An exposed β-sheet poses a mixed chemical problem for an antibody: charged and greasy side chains sit side by side, among backbone groups that need hydrogen-bond partners if they are buried. The site on this target, a dodecin domain-containing protein, is such a surface, with a helix alongside.

The target sequence: MSVLKVIEVLANSDKSWEDAAQTAVEQASKSVKNIRSVYINEQSATVKDGKMDNYRVNVKITFEVK

The starting antibody Fv: VH: QVQLVQSGAEVKKPGASVKVSCKASGYTDEYSNINWMRQAPGQGLEWMGWILPFGGFATYADKFQGRVTFTLDTSISTAYMELSRLRSDDTAVYYCARIDDSTDEGTFALDIWGQGTLVTVSS VL: DVVMTQSPLSLPVTLGQPASISCRSSQSLLDRMGNNMLHWYLQKPGQSPQLLIYLASNRASGVPDRFSGSGSGTDFTLKISRVEAEDVGVYYCMQSLKLLRTFGQGTKLEIK

Antibody residues are labelled heavy or light, all others belong to the target, and numbering is sequential along each chain. Each variant is built on and compared with the incumbent, the best design so far. All structures and outcomes are computed predictions, and real binding may differ.

## Heavy S102D and light L97Y

Does pairing heavy S102D with light L97Y enhance binding? No, it reduces predicted binding. Heavy S102 in CDR-H3 grazes L4, K5 and V6, while light L97 in CDR-L3 hydrogen-bonds through its backbone to N41. The variant cannot be placed reliably on the target, and neither mutation can be blamed alone.

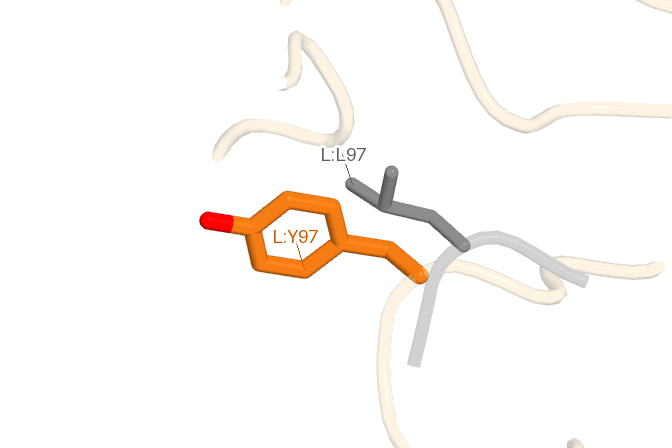
Light L97Y, with the old side chain gray and the new one orange; target residues, blue in close-ups, are too distant to appear here. Here and below, any dashes link polar atoms that lie close in one sampled model; the description keeps to bonds found in a majority of the models.

## Heavy F54W

Does heavy F54W improve or worsen binding? It is predicted to worsen it. Heavy F54 in CDR-H2 rests against I7 and the helix end at A28, S31 and V32. With tryptophan, no dependable pose emerges, perhaps because the larger ring does not fit.

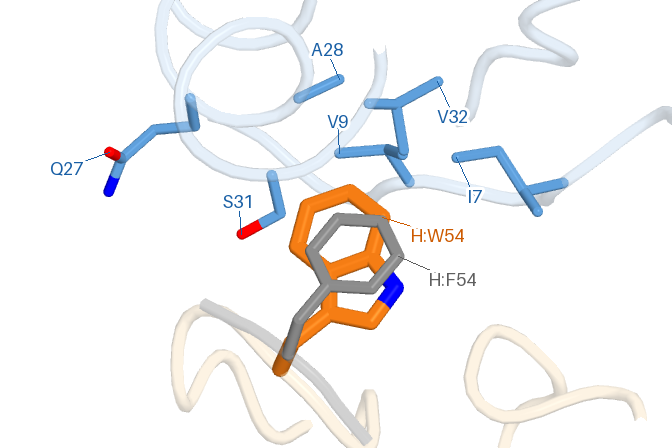
Heavy F54W with target I7, V9, Q27, A28, S31 and V32.

## Light L99T

Would light L99T hurt the antibody's grip? No, it is expected to help, and this variant becomes the incumbent. The leucine lies against L10 and N58, its backbone bonded to E42. Threonine keeps the L10 contact and backbone bond while adding hydrogen bonds to E42 and N58. A hydroxyl seems to suit these polar neighbours, although elsewhere heavy F54 loses touch with V32.

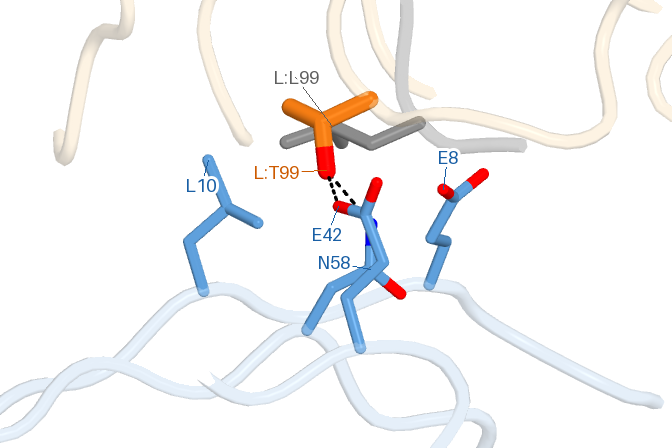
Light L99T with target E8, L10, E42 and N58.

## Heavy E105S

Does heavy E105S enhance binding? No, predicted binding is about the same, so the incumbent stays. This CDR-H3 glutamate has no settled partner on the target, and serine only brushes V6. Heavy F54 regains V32, while heavy L52 loses V9.

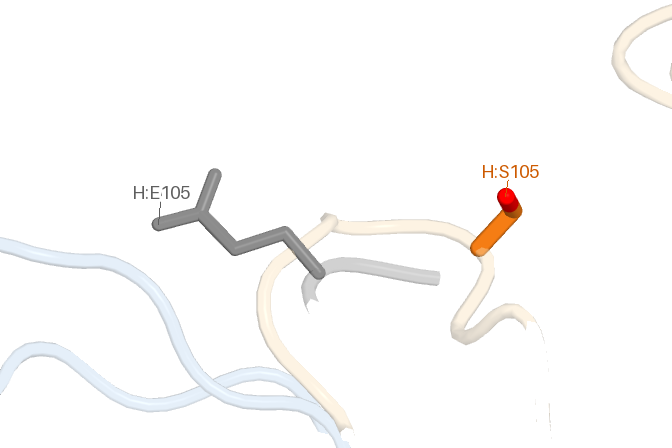
Heavy E105S, with the old antibody overlaid on the new pose and no target residue near enough to draw.

## Light R101A

Does light R101A strengthen or weaken binding? It is predicted to weaken it greatly. The CDR-L3 arginine forms a salt bridge with E8, which alanine cannot do, and the variant has no trustworthy pose. That charge pair probably anchors the complex.

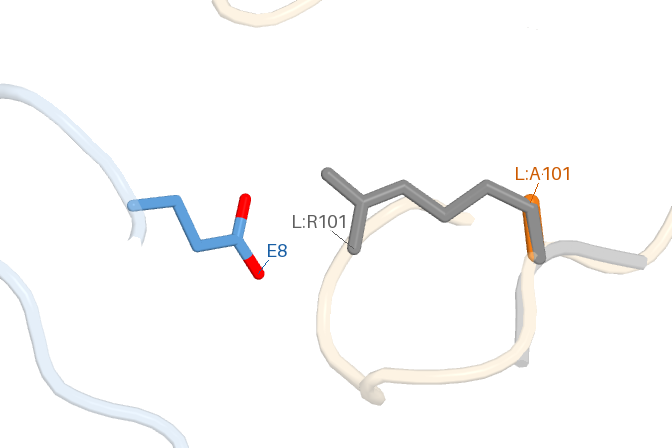
Light R101A overlaid on the earlier pose, with target E8.

## Heavy F54I and G55N

Would heavy F54I with heavy G55N hurt binding? No, the pair is predicted to help, and both are carried forward. Isoleucine keeps the ring's contacts with A28 and S31 but gives up I7. Where glycine had no lasting contact, asparagine lies against Q27 and hydrogen-bonds to it and to the L10 backbone.

Heavy F108 also gains V6, while heavy D29 loses its salt bridge to K5. The new hydrogen bonds are a plausible cause of the improvement, but neither mutation is tested alone.

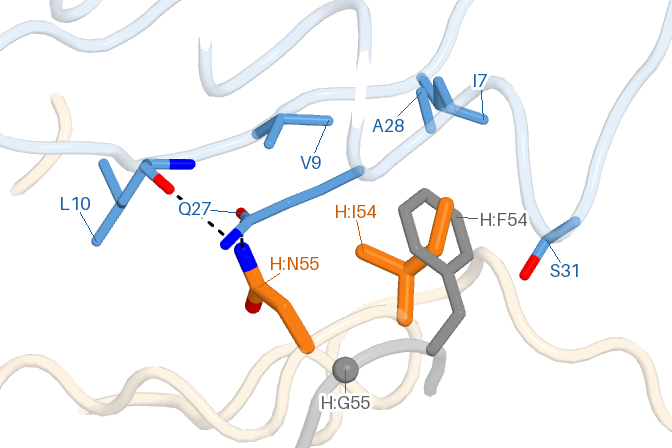
Heavy F54I and G55N with target I7, V9, L10, Q27, A28 and S31.

## Heavy L52Q

Does heavy L52Q strengthen binding? No, modelled binding is essentially unaltered, and leucine stays. Glutamine preserves this CDR-H2 position's contact with V9, reaches L10 and bonds to its backbone. Heavy N33 gains a bond to the E8 backbone, and heavy I54 meets Q27. The cost of stripping water from the amide may offset these additions.

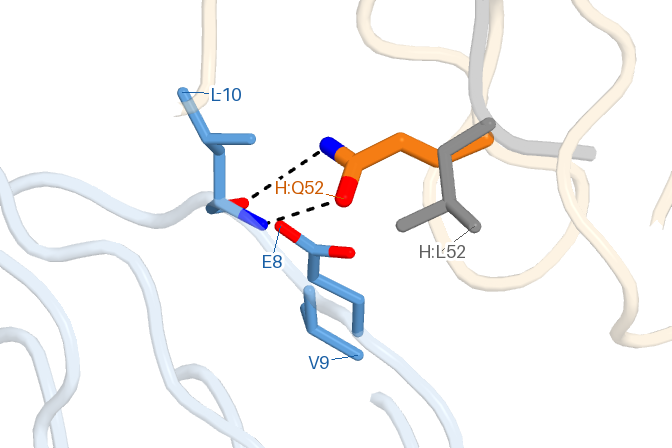
Heavy L52Q with target E8, V9 and L10.

## Heavy L52D and light R32P

Do heavy L52D and light R32P improve or worsen binding? Neither; the prediction looks neutral, and the incumbent holds. Aspartate keeps V9 and adds the same L10 contacts as glutamine, while proline in CDR-L1 leans on Y39 as arginine did. Gains elsewhere, including a heavy D101 backbone bond to K5, come with losses, including heavy F108's contacts with V6 and I7.

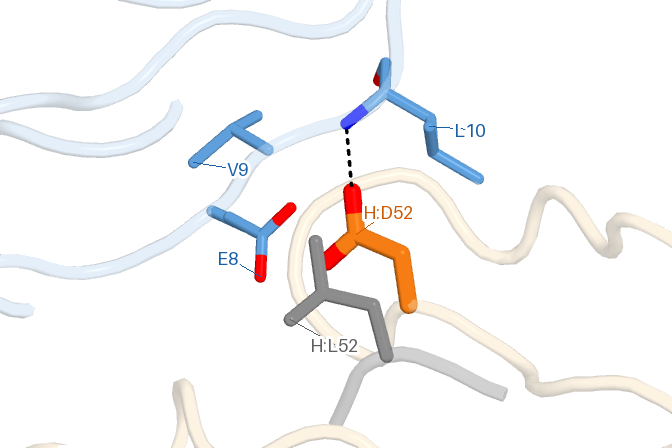
Heavy L52D with target E8, V9 and L10.

## Heavy I54V

Would heavy I54V hurt binding? Yes, it is predicted to. Isoleucine sits against A28 and S31, whereas valine, one carbon smaller, only skims S31. It appears too short to reach the helix properly.

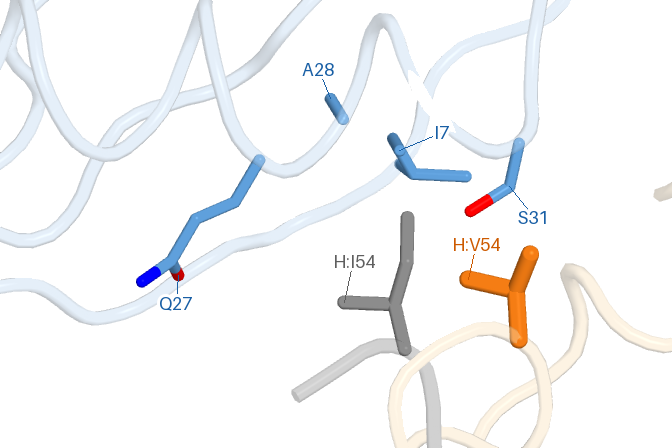
Heavy I54V with target I7, Q27, A28 and S31.

## Heavy W50L and I54Y

Does combining heavy W50L and I54Y enhance binding? No, computed binding falls. Heavy W50 in CDR-H2 presses on L10, but leucine scarcely reaches E8 or L10. Tyrosine adds V9 and Q27 to isoleucine's contacts, heavy N33 bonds to E8, and heavy F108 loses V6. Losing the broad tryptophan, crowding the helix, or both could be responsible.

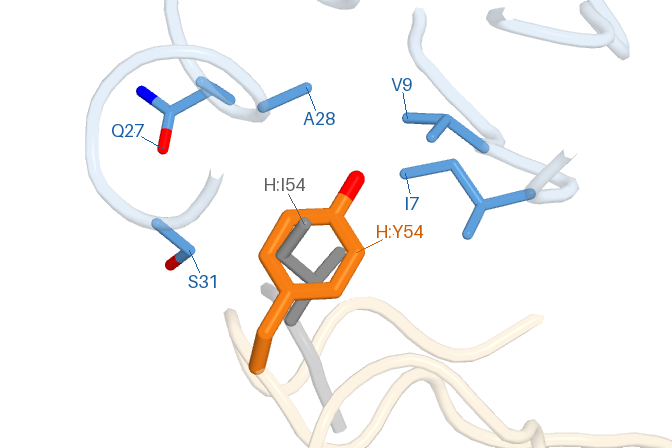
Heavy I54Y with target I7, V9, Q27, A28 and S31.

## Heavy N55Y and T59F

Do heavy N55Y and T59F tighten or loosen the antibody's hold on the target? They loosen it, according to the prediction. Tyrosine spreads over V9, L10, A11 and Q27 but forfeits asparagine's hydrogen bonds. Phenylalanine settles against L10, which threonine only grazed. The extra packing may not repay the lost bonds, though the two effects cannot be separated.

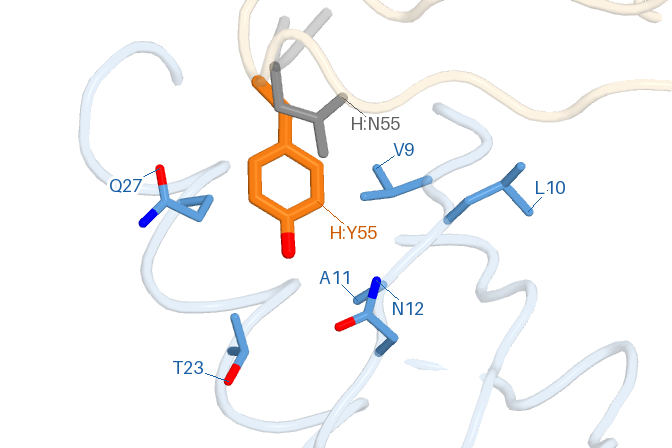
Heavy N55Y with target V9, L10, A11, N12, T23 and Q27.

## Heavy L52R

Would heavy L52R hurt how the antibody sticks? Yes, it is predicted to hurt badly. Arginine keeps leucine's V9 contact and adds L10. Heavy I54 trades S31 for Q27, and heavy N33 and D101 gain hydrogen bonds. These contacts do not explain so large a drop; confining a bulky, charged group without a partner might.

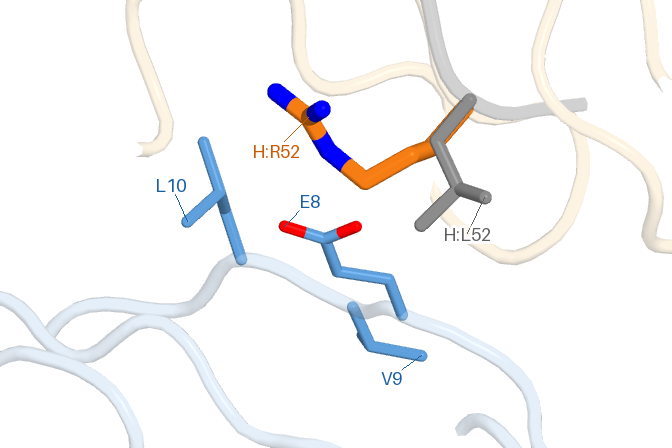
Heavy L52R with target E8, V9 and L10.

## Heavy Y31F and light R32S

Does heavy Y31F with light R32S enhance binding? No, expected binding hardly changes, and neither is kept. The CDR-H1 ring still covers I7 and V32, exchanging F63 for S31, and serine meets Y39 as arginine did. Neither the tyrosine hydroxyl nor the arginine charge looks essential.

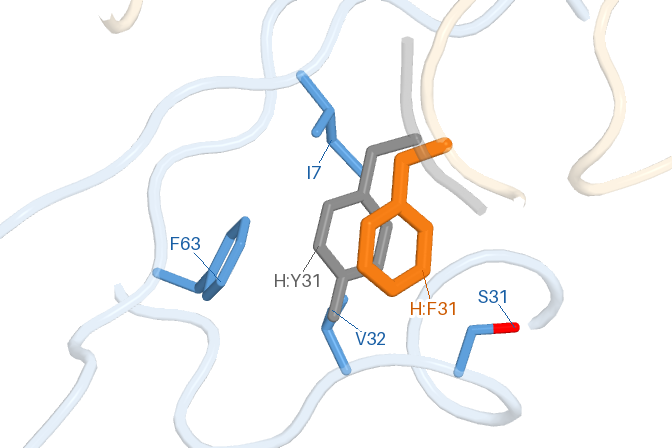
Heavy Y31F with target I7, S31, V32 and F63.

## Heavy L52S and T103D

Do heavy L52S and T103D improve or worsen binding? They greatly improve predicted binding, giving a new incumbent. Serine lets go of V9 and merely brushes E8, while heavy position 103 in CDR-H3 has no stable target contact before or after. Heavy N33 bonds to the E8 backbone, and heavy I54 exchanges S31 for I7 and Q27.

A small serine may let its neighbours settle, and aspartate may favour a useful loop shape. But some of those shifts also occur in variants that bring no gain, so the contacts leave the size of this one unexplained.

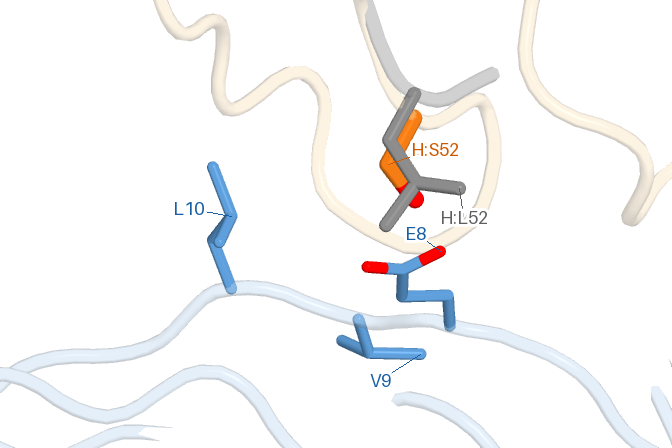
Heavy L52S with target E8, V9 and L10.

## Heavy E105V

Would heavy E105V hurt binding? No, it is predicted to help, and it is kept. Valine only grazes V6, where glutamate had no steady contact, but its neighbours engage. Heavy S102 rests on K5 and bonds to the V6 backbone, and heavy D103 pairs backbone to backbone with V6.

In exchange, heavy D101 loses its backbone bond to K5, heavy D104 loses V3, and heavy F108 loses K60. Serine here was neutral in an earlier incumbent, so β-branched valine may help by favouring a strand-like loop, beyond simply removing a charge.

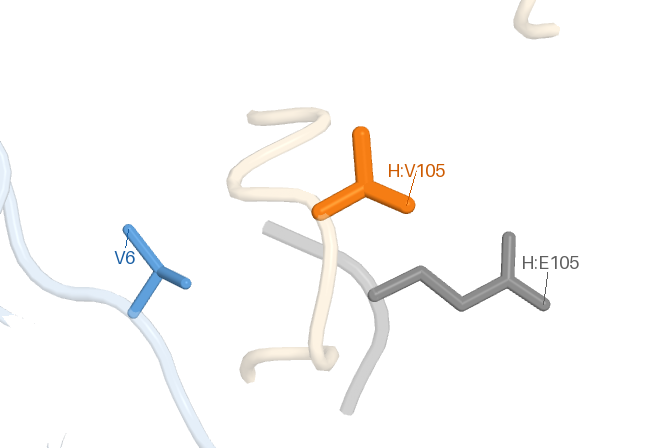
Heavy E105V with target V6.

## What this target wants

The best design carries light L99T and heavy L52S, F54I, G55N, T103D and E105V. It is predicted to bind far better than the start, with a confidently modelled interface.

Its sequence: VH: QVQLVQSGAEVKKPGASVKVSCKASGYTDEYSNINWMRQAPGQGLEWMGWISPINGFATYADKFQGRVTFTLDTSISTAYMELSRLRSDDTAVYYCARIDDSDDVGTFALDIWGQGTLVTVSS VL: DVVMTQSPLSLPVTLGQPASISCRSSQSLLDRMGNNMLHWYLQKPGQSPQLLIYLASNRASGVPDRFSGSGSGTDFTLKISRVEAEDVGVYYCMQSLKTLRTFGQGTKLEIK

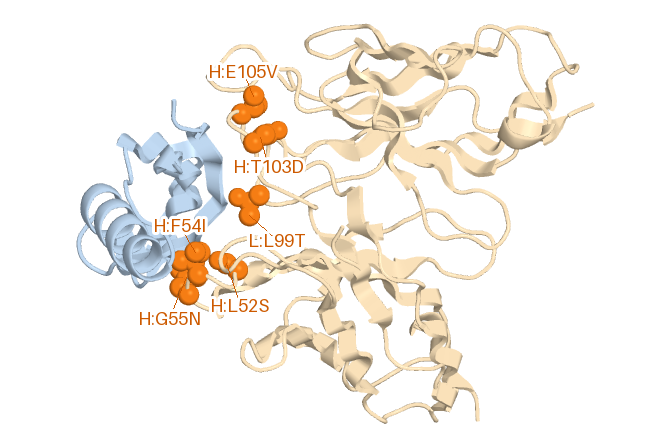
The final complex, with the target pale blue, the antibody pale orange and the side chains changed from the start as orange spheres.

The predictions favour well-matched polar partners on the sheet: arginine at light 101 for E8, and threonine at light 99 for E42 and N58. They also favour a design that engages the target's backbone, with heavy N33 at E8, heavy S102 and D103 at V6, and heavy N55 bridging L10 and Q27. Valine at heavy 105 seems to support this indirectly, and serine at heavy 52 does well together with aspartate at heavy 103.

Hydrophobic packing surrounds those bonds. Heavy Y31 covers I7, V32 and F63, heavy W50 and F57 meet L10, and heavy F108 lies across V6 to E8. Beside the helix, heavy 54 appears to prefer a mid-sized hydrophobe such as isoleucine. Light 32 looks tolerant of change.

The predictions argue against removing the light 101 arginine, putting arginine at heavy 52, or using tryptophan or valine at heavy 54. The pairs that bring tyrosine to heavy 54, heavy 55 or light 97 also fare worse. On this surface, touching more of the target seems to count for less than having the size and chemistry that fit.